# Side chains at the interface: a minibinder for a clostridial C_GCAxxG_C_C protein

The target is a C_GCAxxG_C_C family protein from Clostridia.

Target sequence: MKYTPEEYAKKAGELFHEGYNCAQAVIAVFAEEVGLDMDTAMKFGASFGGGLGKMREVCGAVSGMAMAAGMKYGAYEIGDNARKKEHYALIQELARRFKEKNGTIICRELLHLDKGIYEATPEVRSTEYYKKRPCREMVEDAAYIFAQYVQELETAEA

Starting binder: QSEYDSGLTYDEARAKRRERRDELLEEVIELYEKRHGGKILTDKLLEKLVEQFRKENKGNKKLSKNDDDPFDYEDEMEIFLDWVKENV

All structures and outcomes here are computed predictions, and none has been checked by experiment.

1. What do Leu46Gln and Glu47Leu do to the starting binder, our first template? Leu46 grazes the target's Ser126, and Glu47 its Lys132. The pair is expected to make little difference, so the template stays. Gln46 packs against the target's Tyr129 and Tyr130, while Leu47 makes only glancing contact, apparently too little to matter.

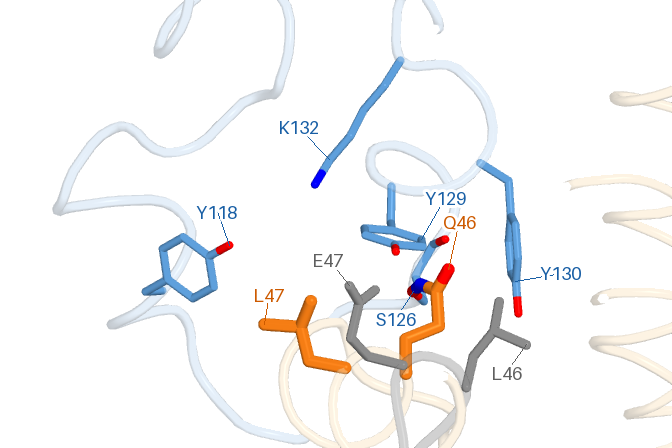
Leu46Gln and Glu47Leu near the target's Ser126, Tyr129 and Tyr130, with old side chains gray, new ones orange and target residues blue. The close-ups each come from a single predicted structure, whose polar contacts are dashed; a bond that most other predictions lack is treated as absent in the text.

2. How do Tyr10Glu, Glu26Gln, Glu30Met and Leu41Met fare? Tyr10 packs against the target's Ala9, Glu140, Asp141 and Tyr144, hydrogen-bonding to both acidic residues. Glu26 pairs with target Arg125, Glu30 brushes it, and Leu41 bonds backbone to backbone with target Ser126. These substitutions are expected to hurt badly and are dropped. No reliable placement of the binder emerges. A carboxylate beside the target's acids is a plausible cause, though not isolated.

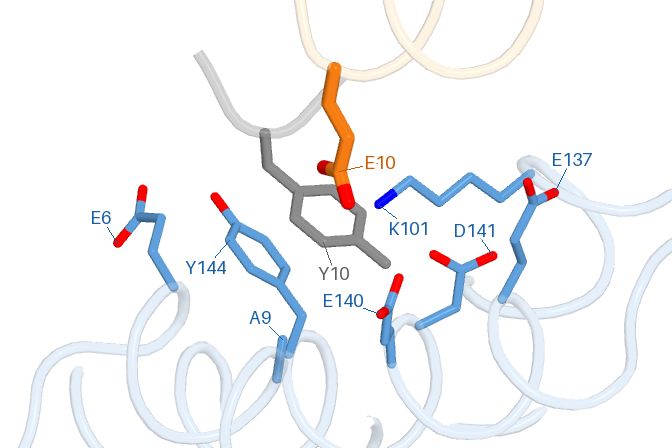
Tyr10Glu near the target's Glu140, Asp141 and Tyr144.

3. What follows from Tyr4Phe, Glu26Asp, Leu46Ile and Asp72Ser? Tyr4 has no lasting contact. On the target, Glu26 pairs with Arg125, Leu46 grazes Ser126, and Asp72 rests against Phe16 and Arg136. The predicted effect is negligible, and the template stands. Asp26 loses the salt bridge and Ser72 keeps only Arg136, suggesting that the lost contacts contribute little here.

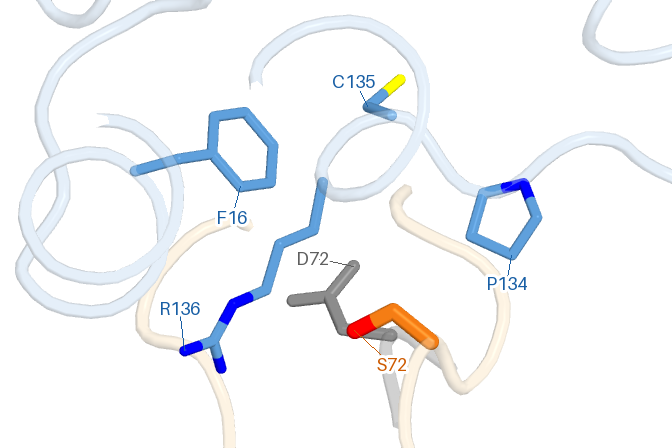
Asp72Ser near the target's Phe16 and Arg136.

4. What about Tyr10Trp, Lys65Asn, Phe71Trp and Tyr73Glu? Tyr10 bonds to the target's Glu140 and Asp141, and Lys65 pairs with its Glu18. Phe71 skims target Pro134, while Tyr73 touches Arg136 and bonds to Glu140. This variant is expected to hurt greatly and is discarded. Trp71 reaches target Tyr130 and Glu73 pairs with Arg136, but Trp10 makes no hydrogen bonds and Asn65 no salt bridge. The losses probably outweigh the gains.

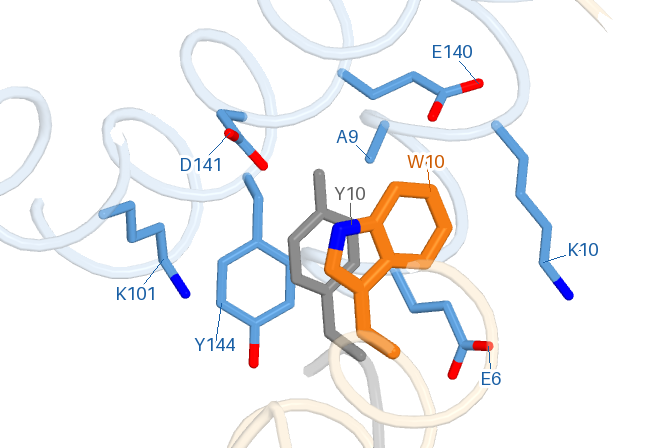
Tyr10Trp near the target's Glu6, Ala9 and Glu140.

5. What happens with Asp22Glu, Leu25Phe, Glu26Asp and Asp72Val? Asp22 has no regular partner. Leu25 meets the target's Tyr130, Glu26 its Arg125, and Asp72 its Phe16 and Arg136. Together they are expected to help, and this becomes the template. The binder shifts, with Glu22 and Phe25 packing against target Lys131 and Asp26 forming a salt bridge to it. Val72 adds target His17 and a backbone hydrogen bond to Arg136. Surrounding the lysine with acids and a ring may contribute, as may nonpolar packing at 72.

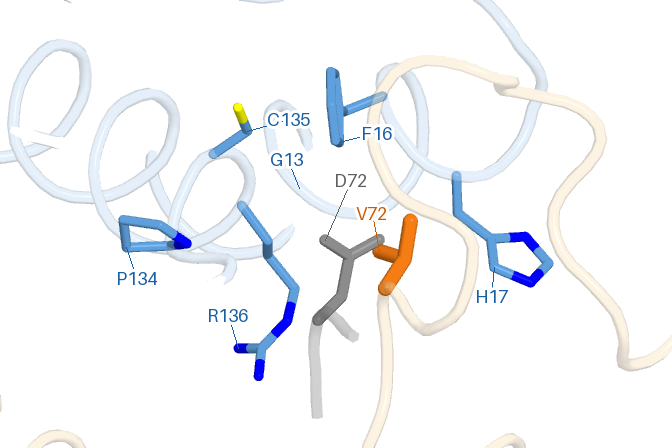
Asp72Val near the target's Phe16, His17 and Arg136.

6. How does the template take Arg14Gln and Asn66Leu? Arg14 bonds to the target's Lys101 and Asn102 and pairs with its Glu137 and Asp141. Asn66 bonds to the target backbone at Phe16 and Tyr20. The prediction is essentially unchanged, so neither is adopted. Gln14 hydrogen-bonds to target Glu140, and Leu66 still packs against Phe16 and Gly19. New contacts elsewhere, including binder Asp68 with target Arg125, may offset the lost bonds.

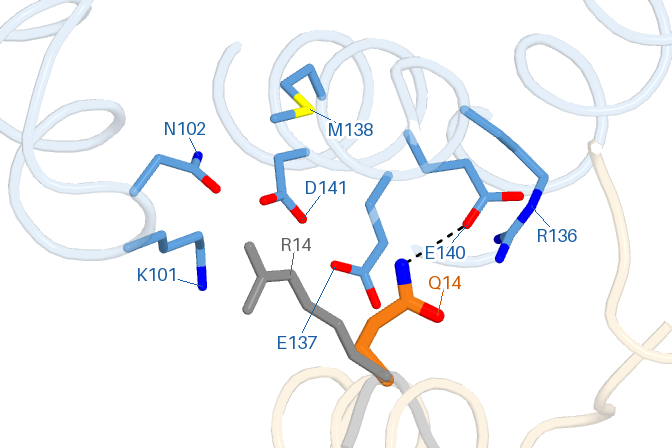
Arg14Gln near the target's Asn102, Glu140 and Asp141.

7. Where do Arg21Asn and Phe25His lead? Both original residues pack against the target's Lys131; Phe25 also meets its Tyr130, and Arg21 lies near its like-charged Arg136. The pair is expected to hurt and is set aside. The binder moves, Asn21 loses contact, and His25 turns to target Ser126, Thr127 and Tyr129. Binder Glu22 and Asp26 also release Lys131, so the collapse of that cluster is a likely cause.

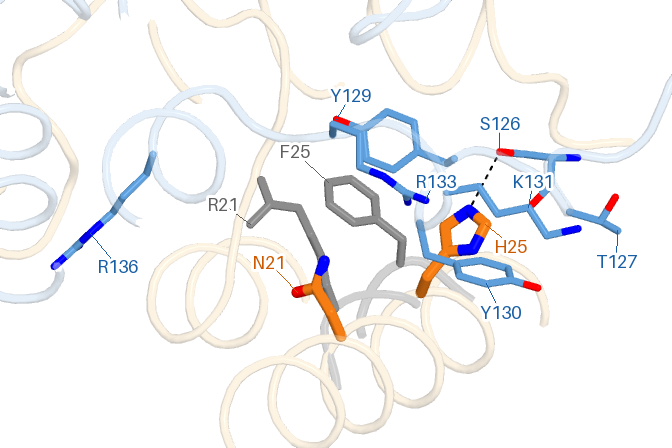
Phe25His and Arg21Asn near the target's Ser126, Tyr130 and Lys131.

8. What comes of Gln1Tyr and Tyr10Leu? Gln1 stays clear of the target, whereas Tyr10 bonds to its Glu140 and Asp141 and packs against its Tyr144. These substitutions are expected to hurt, and the template is retained. Tyr1 also finds no partner, which points to position 10. Leucine keeps the Tyr144 contact but has no hydroxyl for hydrogen bonding, and nearby Arg14 loses its bonds to target Lys101 and Asn102.

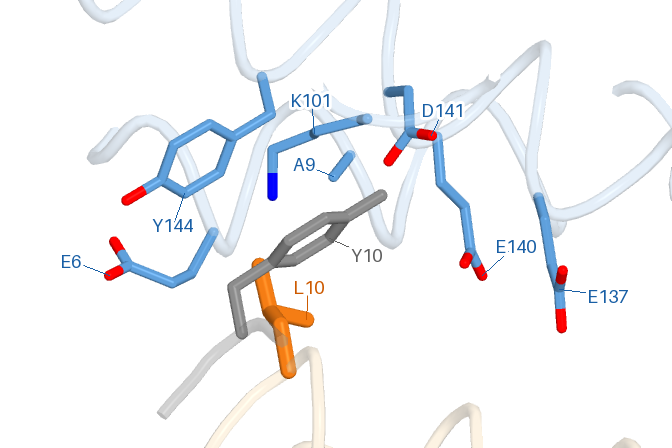
Tyr10Leu near the target's Glu140, Asp141 and Tyr144.

9. What is the effect of Arg18Leu and Glu76Asp? Arg18 forms a salt bridge with the target's Glu137, and Glu76 hydrogen-bonds to its His17. The pair is expected to help and enters the template. Asp76 keeps its bond, and Leu18 still packs against Glu137, which now pairs with binder Arg17. Binder Glu3 gains a salt bridge to target Arg136. Perhaps removing an arginine from this crowded helix lets the remaining charges pair better.

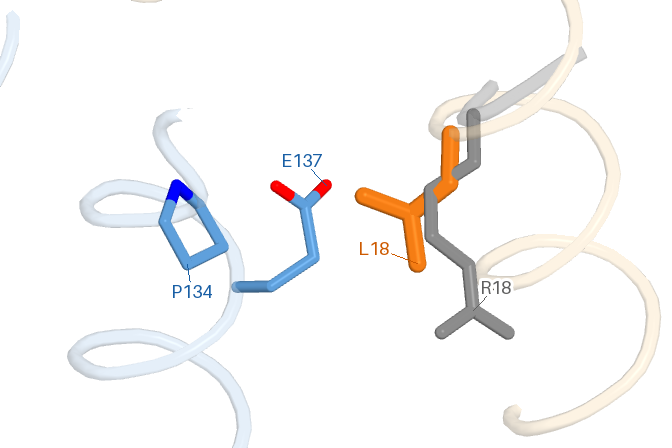
Arg18Leu near the target's Pro134 and Glu137.

10. What do Tyr4Phe and Val72Ile bring? Tyr4 now touches the target's Lys10 and bonds to its Glu140, while Val72 nestles against its Phe16, His17 and Arg136. The changes are expected to hurt, so neither is kept. The binder shifts and both positions lose contact. Tyr4Phe appeared in the neutral variant 3, but the hydroxyl then had no target partner. Its removal may matter now, or isoleucine may fit poorly.

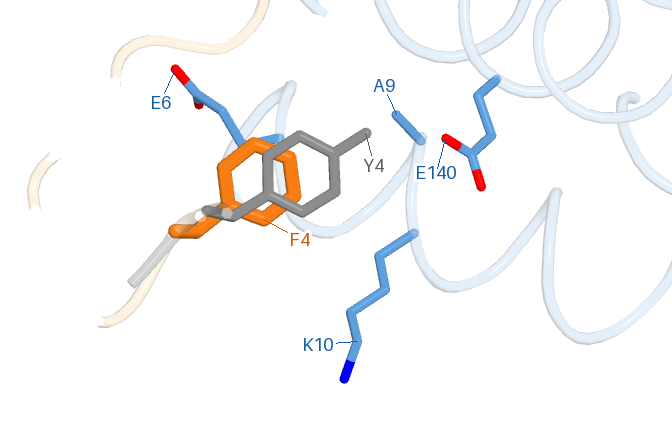
Tyr4Phe near the target's Lys10 and Glu140.

11. How do Arg14Leu, Leu46Ser, Glu47Arg and Lys65Arg play out? On the target, Arg14 engages Lys101, Asn102, Glu137 and Asp141; Leu46 packs against Thr127 and Tyr130; Glu47 pairs with Arg125; and Lys65 contacts His17 and Glu18. The set is expected to hurt severely and is abandoned. In a shifted pose, Leu14 keeps only Glu137, Ser46 leaves Tyr130, and Arg47 approaches the target's positive Lys132. Arg65 preserves its contacts, so lost bonds, lost packing and repulsion at the other positions are likelier causes.

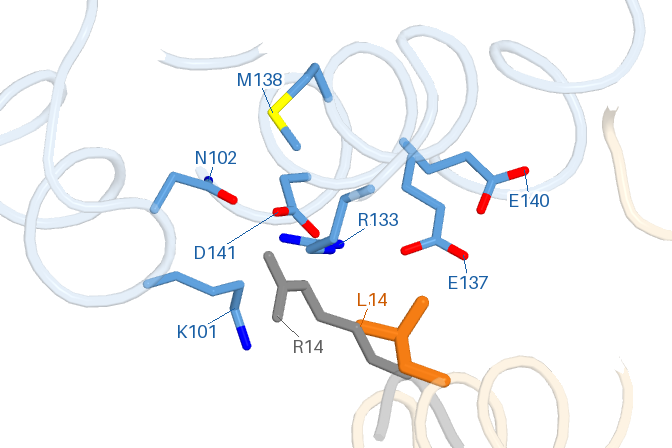
Arg14Leu near the target's Asn102, Glu137 and Asp141.

12. What results from Gln1Asn, Glu3Asp, Arg35Lys and Leu46Met? Gln1 and Arg35 lack stable contacts, Glu3 pairs with the target's Arg136, and Leu46 rests against its Thr127 and Tyr130. This combination is expected to help and becomes the template. Asp3 and Met46 keep the same partners, Asn1 brushes target Lys10, and binder Leu18 gains target Pro134. Such small contact changes do not clearly explain the gain.

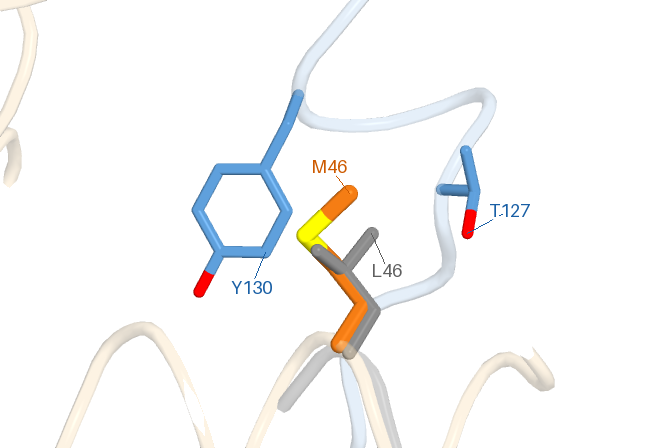
Leu46Met near the target's Thr127 and Tyr130.

13. What happens under Tyr10Trp, Val50Leu, Leu63Ser and Asp68His? Tyr10 bonds to the target's Glu140 and Asp141, Val50 meets its Tyr130, Leu63 skims its His17, and Asp68 pairs with its Lys54 and bonds to Arg133. They are expected to hurt considerably and are left out. Leu50 and Ser63 keep their partners, but Trp10 and His68 only pack. Losing their hydrogen bonds and the salt bridge probably accounts for the drop.

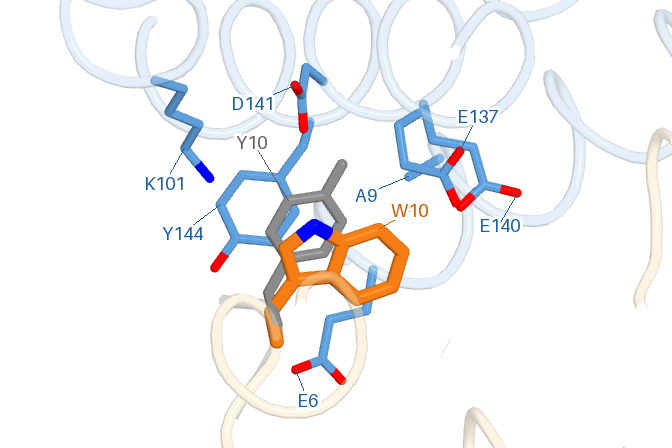
Tyr10Trp near the target's Ala9, Glu140 and Tyr144.

14. How do Asp11Glu, Asp26Pro, Asp43Met and Glu47Phe compare? Asp11, Asp26 and Glu47 pair with the target's Lys101, Lys131 and Arg125 respectively, and Asp43 bonds to its Thr127 backbone. The variant is expected to hurt a great deal, and the template holds. Glu11 keeps its bridge, while Pro26 and Phe47 lose theirs. The binder moves, with Met43 and Phe47 packing around target Tyr129. That packing apparently cannot compensate, and proline may also distort the binder's first helix.

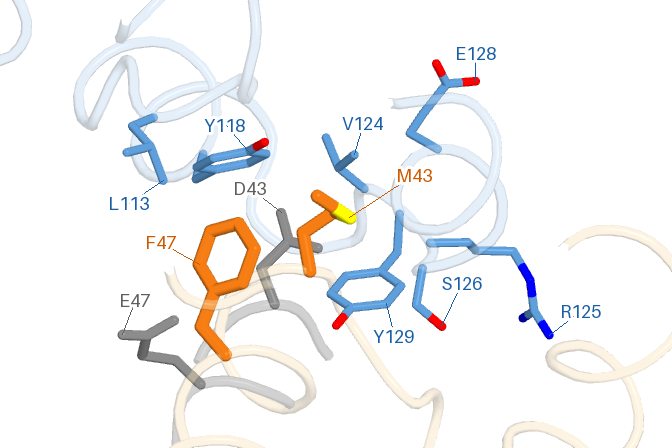
Asp43Met and Glu47Phe near the target's Arg125, Ser126 and Tyr129, with the old binder laid onto the new pose.

15. What about Tyr10Phe, Arg17Lys, Lys65Tyr and Asn66Val? On the target, Tyr10 bonds to Glu140 and Asp141, Arg17 pairs with Glu137 and Glu140, Lys65 engages His17 and Glu18, and Asn66 bonds to Phe16 and Tyr20. These are expected to hurt heavily, and none carries forward. Phe10 and Val66 pack without hydrogen bonds, Lys17 keeps only Glu140, and Tyr65 loses contact. Variant 6 tolerated losing Asn66's bonds, so the other losses seem more suspect.

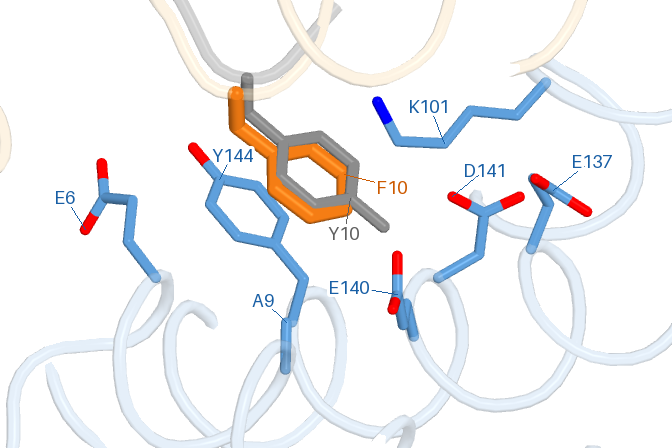
Tyr10Phe near the target's Glu140, Asp141 and Tyr144.

16. What do Asn1Gln, Val50Ala, Phe71Met and Val72Asn do? Asn1 grazes the target's Lys10, Val50 and Phe71 pack against its Tyr130, and Val72 meets its Phe16, His17 and Arg136. The group is expected to hurt sharply and is not adopted. Ala50 and Met71 still reach Tyr130, while Asn72 trades His17 for target Arg133 and bonds to the Arg136 backbone. Thinner packing around Tyr130 may contribute, but the contacts hardly explain so large a fall.

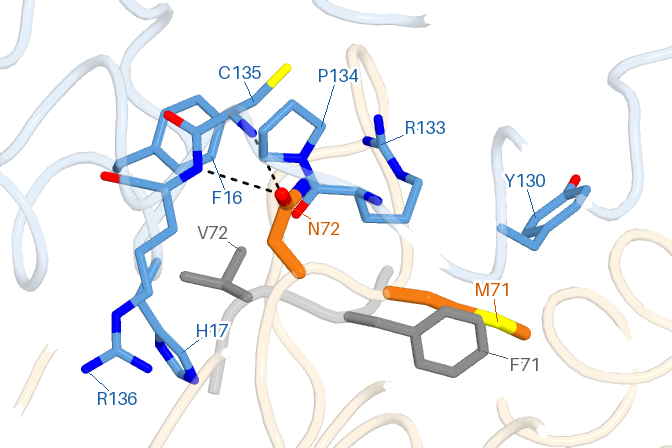
Val72Asn and Phe71Met near the target's Phe16, Tyr130 and Arg136.

The best design is variant 12, which also carries the substitutions from variants 5 and 9. It is predicted to be far better than the starting binder, with a confidently modelled interface.

Final binder: NSDYDSGLTYDEARAKRLERREELFDEVIELYEKKHGGKILTDKLMEKLVEQFRKENKGNKKLSKNDDDPFVYEDDMEIFLDWVKENV

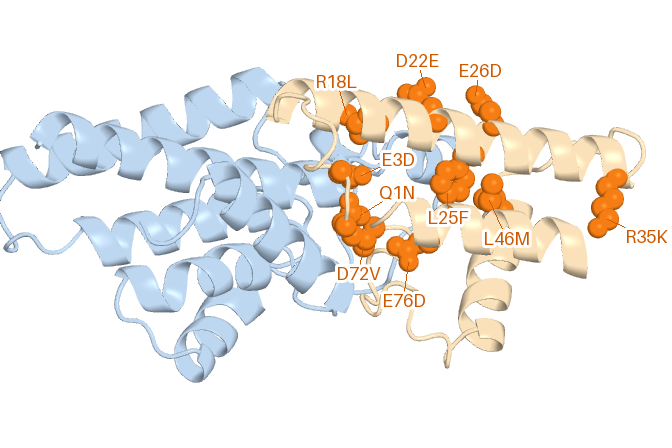
The final complex, with the target pale blue, the binder pale orange and side chains that differ from the start as orange spheres.

What does this target want from a binder? Since substitutions came in groups, single-position preferences are inferences. The predictions favor tyrosine at binder position 10, packing against the target's Tyr144 and bonding to its Glu140 and Asp141; every variant replacing it fares worse. Binder Tyr4, Arg14 and Arg17 complement the same acidic patch, although Gln14 is tolerated alongside Leu66. Leucine suits position 18.

Around the target's Tyr130 and Lys131, the predictions favor nonpolar side chains (binder Phe25, Met46, Val50 and Phe71), flanked by Arg21 and acids at 22 and 26. Binder acids at 3, 11, 47 and 68 meet the target's positive charges. Near the target's Phe16, His17 and Glu18, the preferred binder residues are a compact Val72, a positive Lys65 and a hydrogen-bonding Asp76.

The predictions argue against removing the hydroxyl at 10, short or polar replacements at 21 and 25 together, proline within the first helix, positive charge at 47, and trading several polar bonds for packing alone.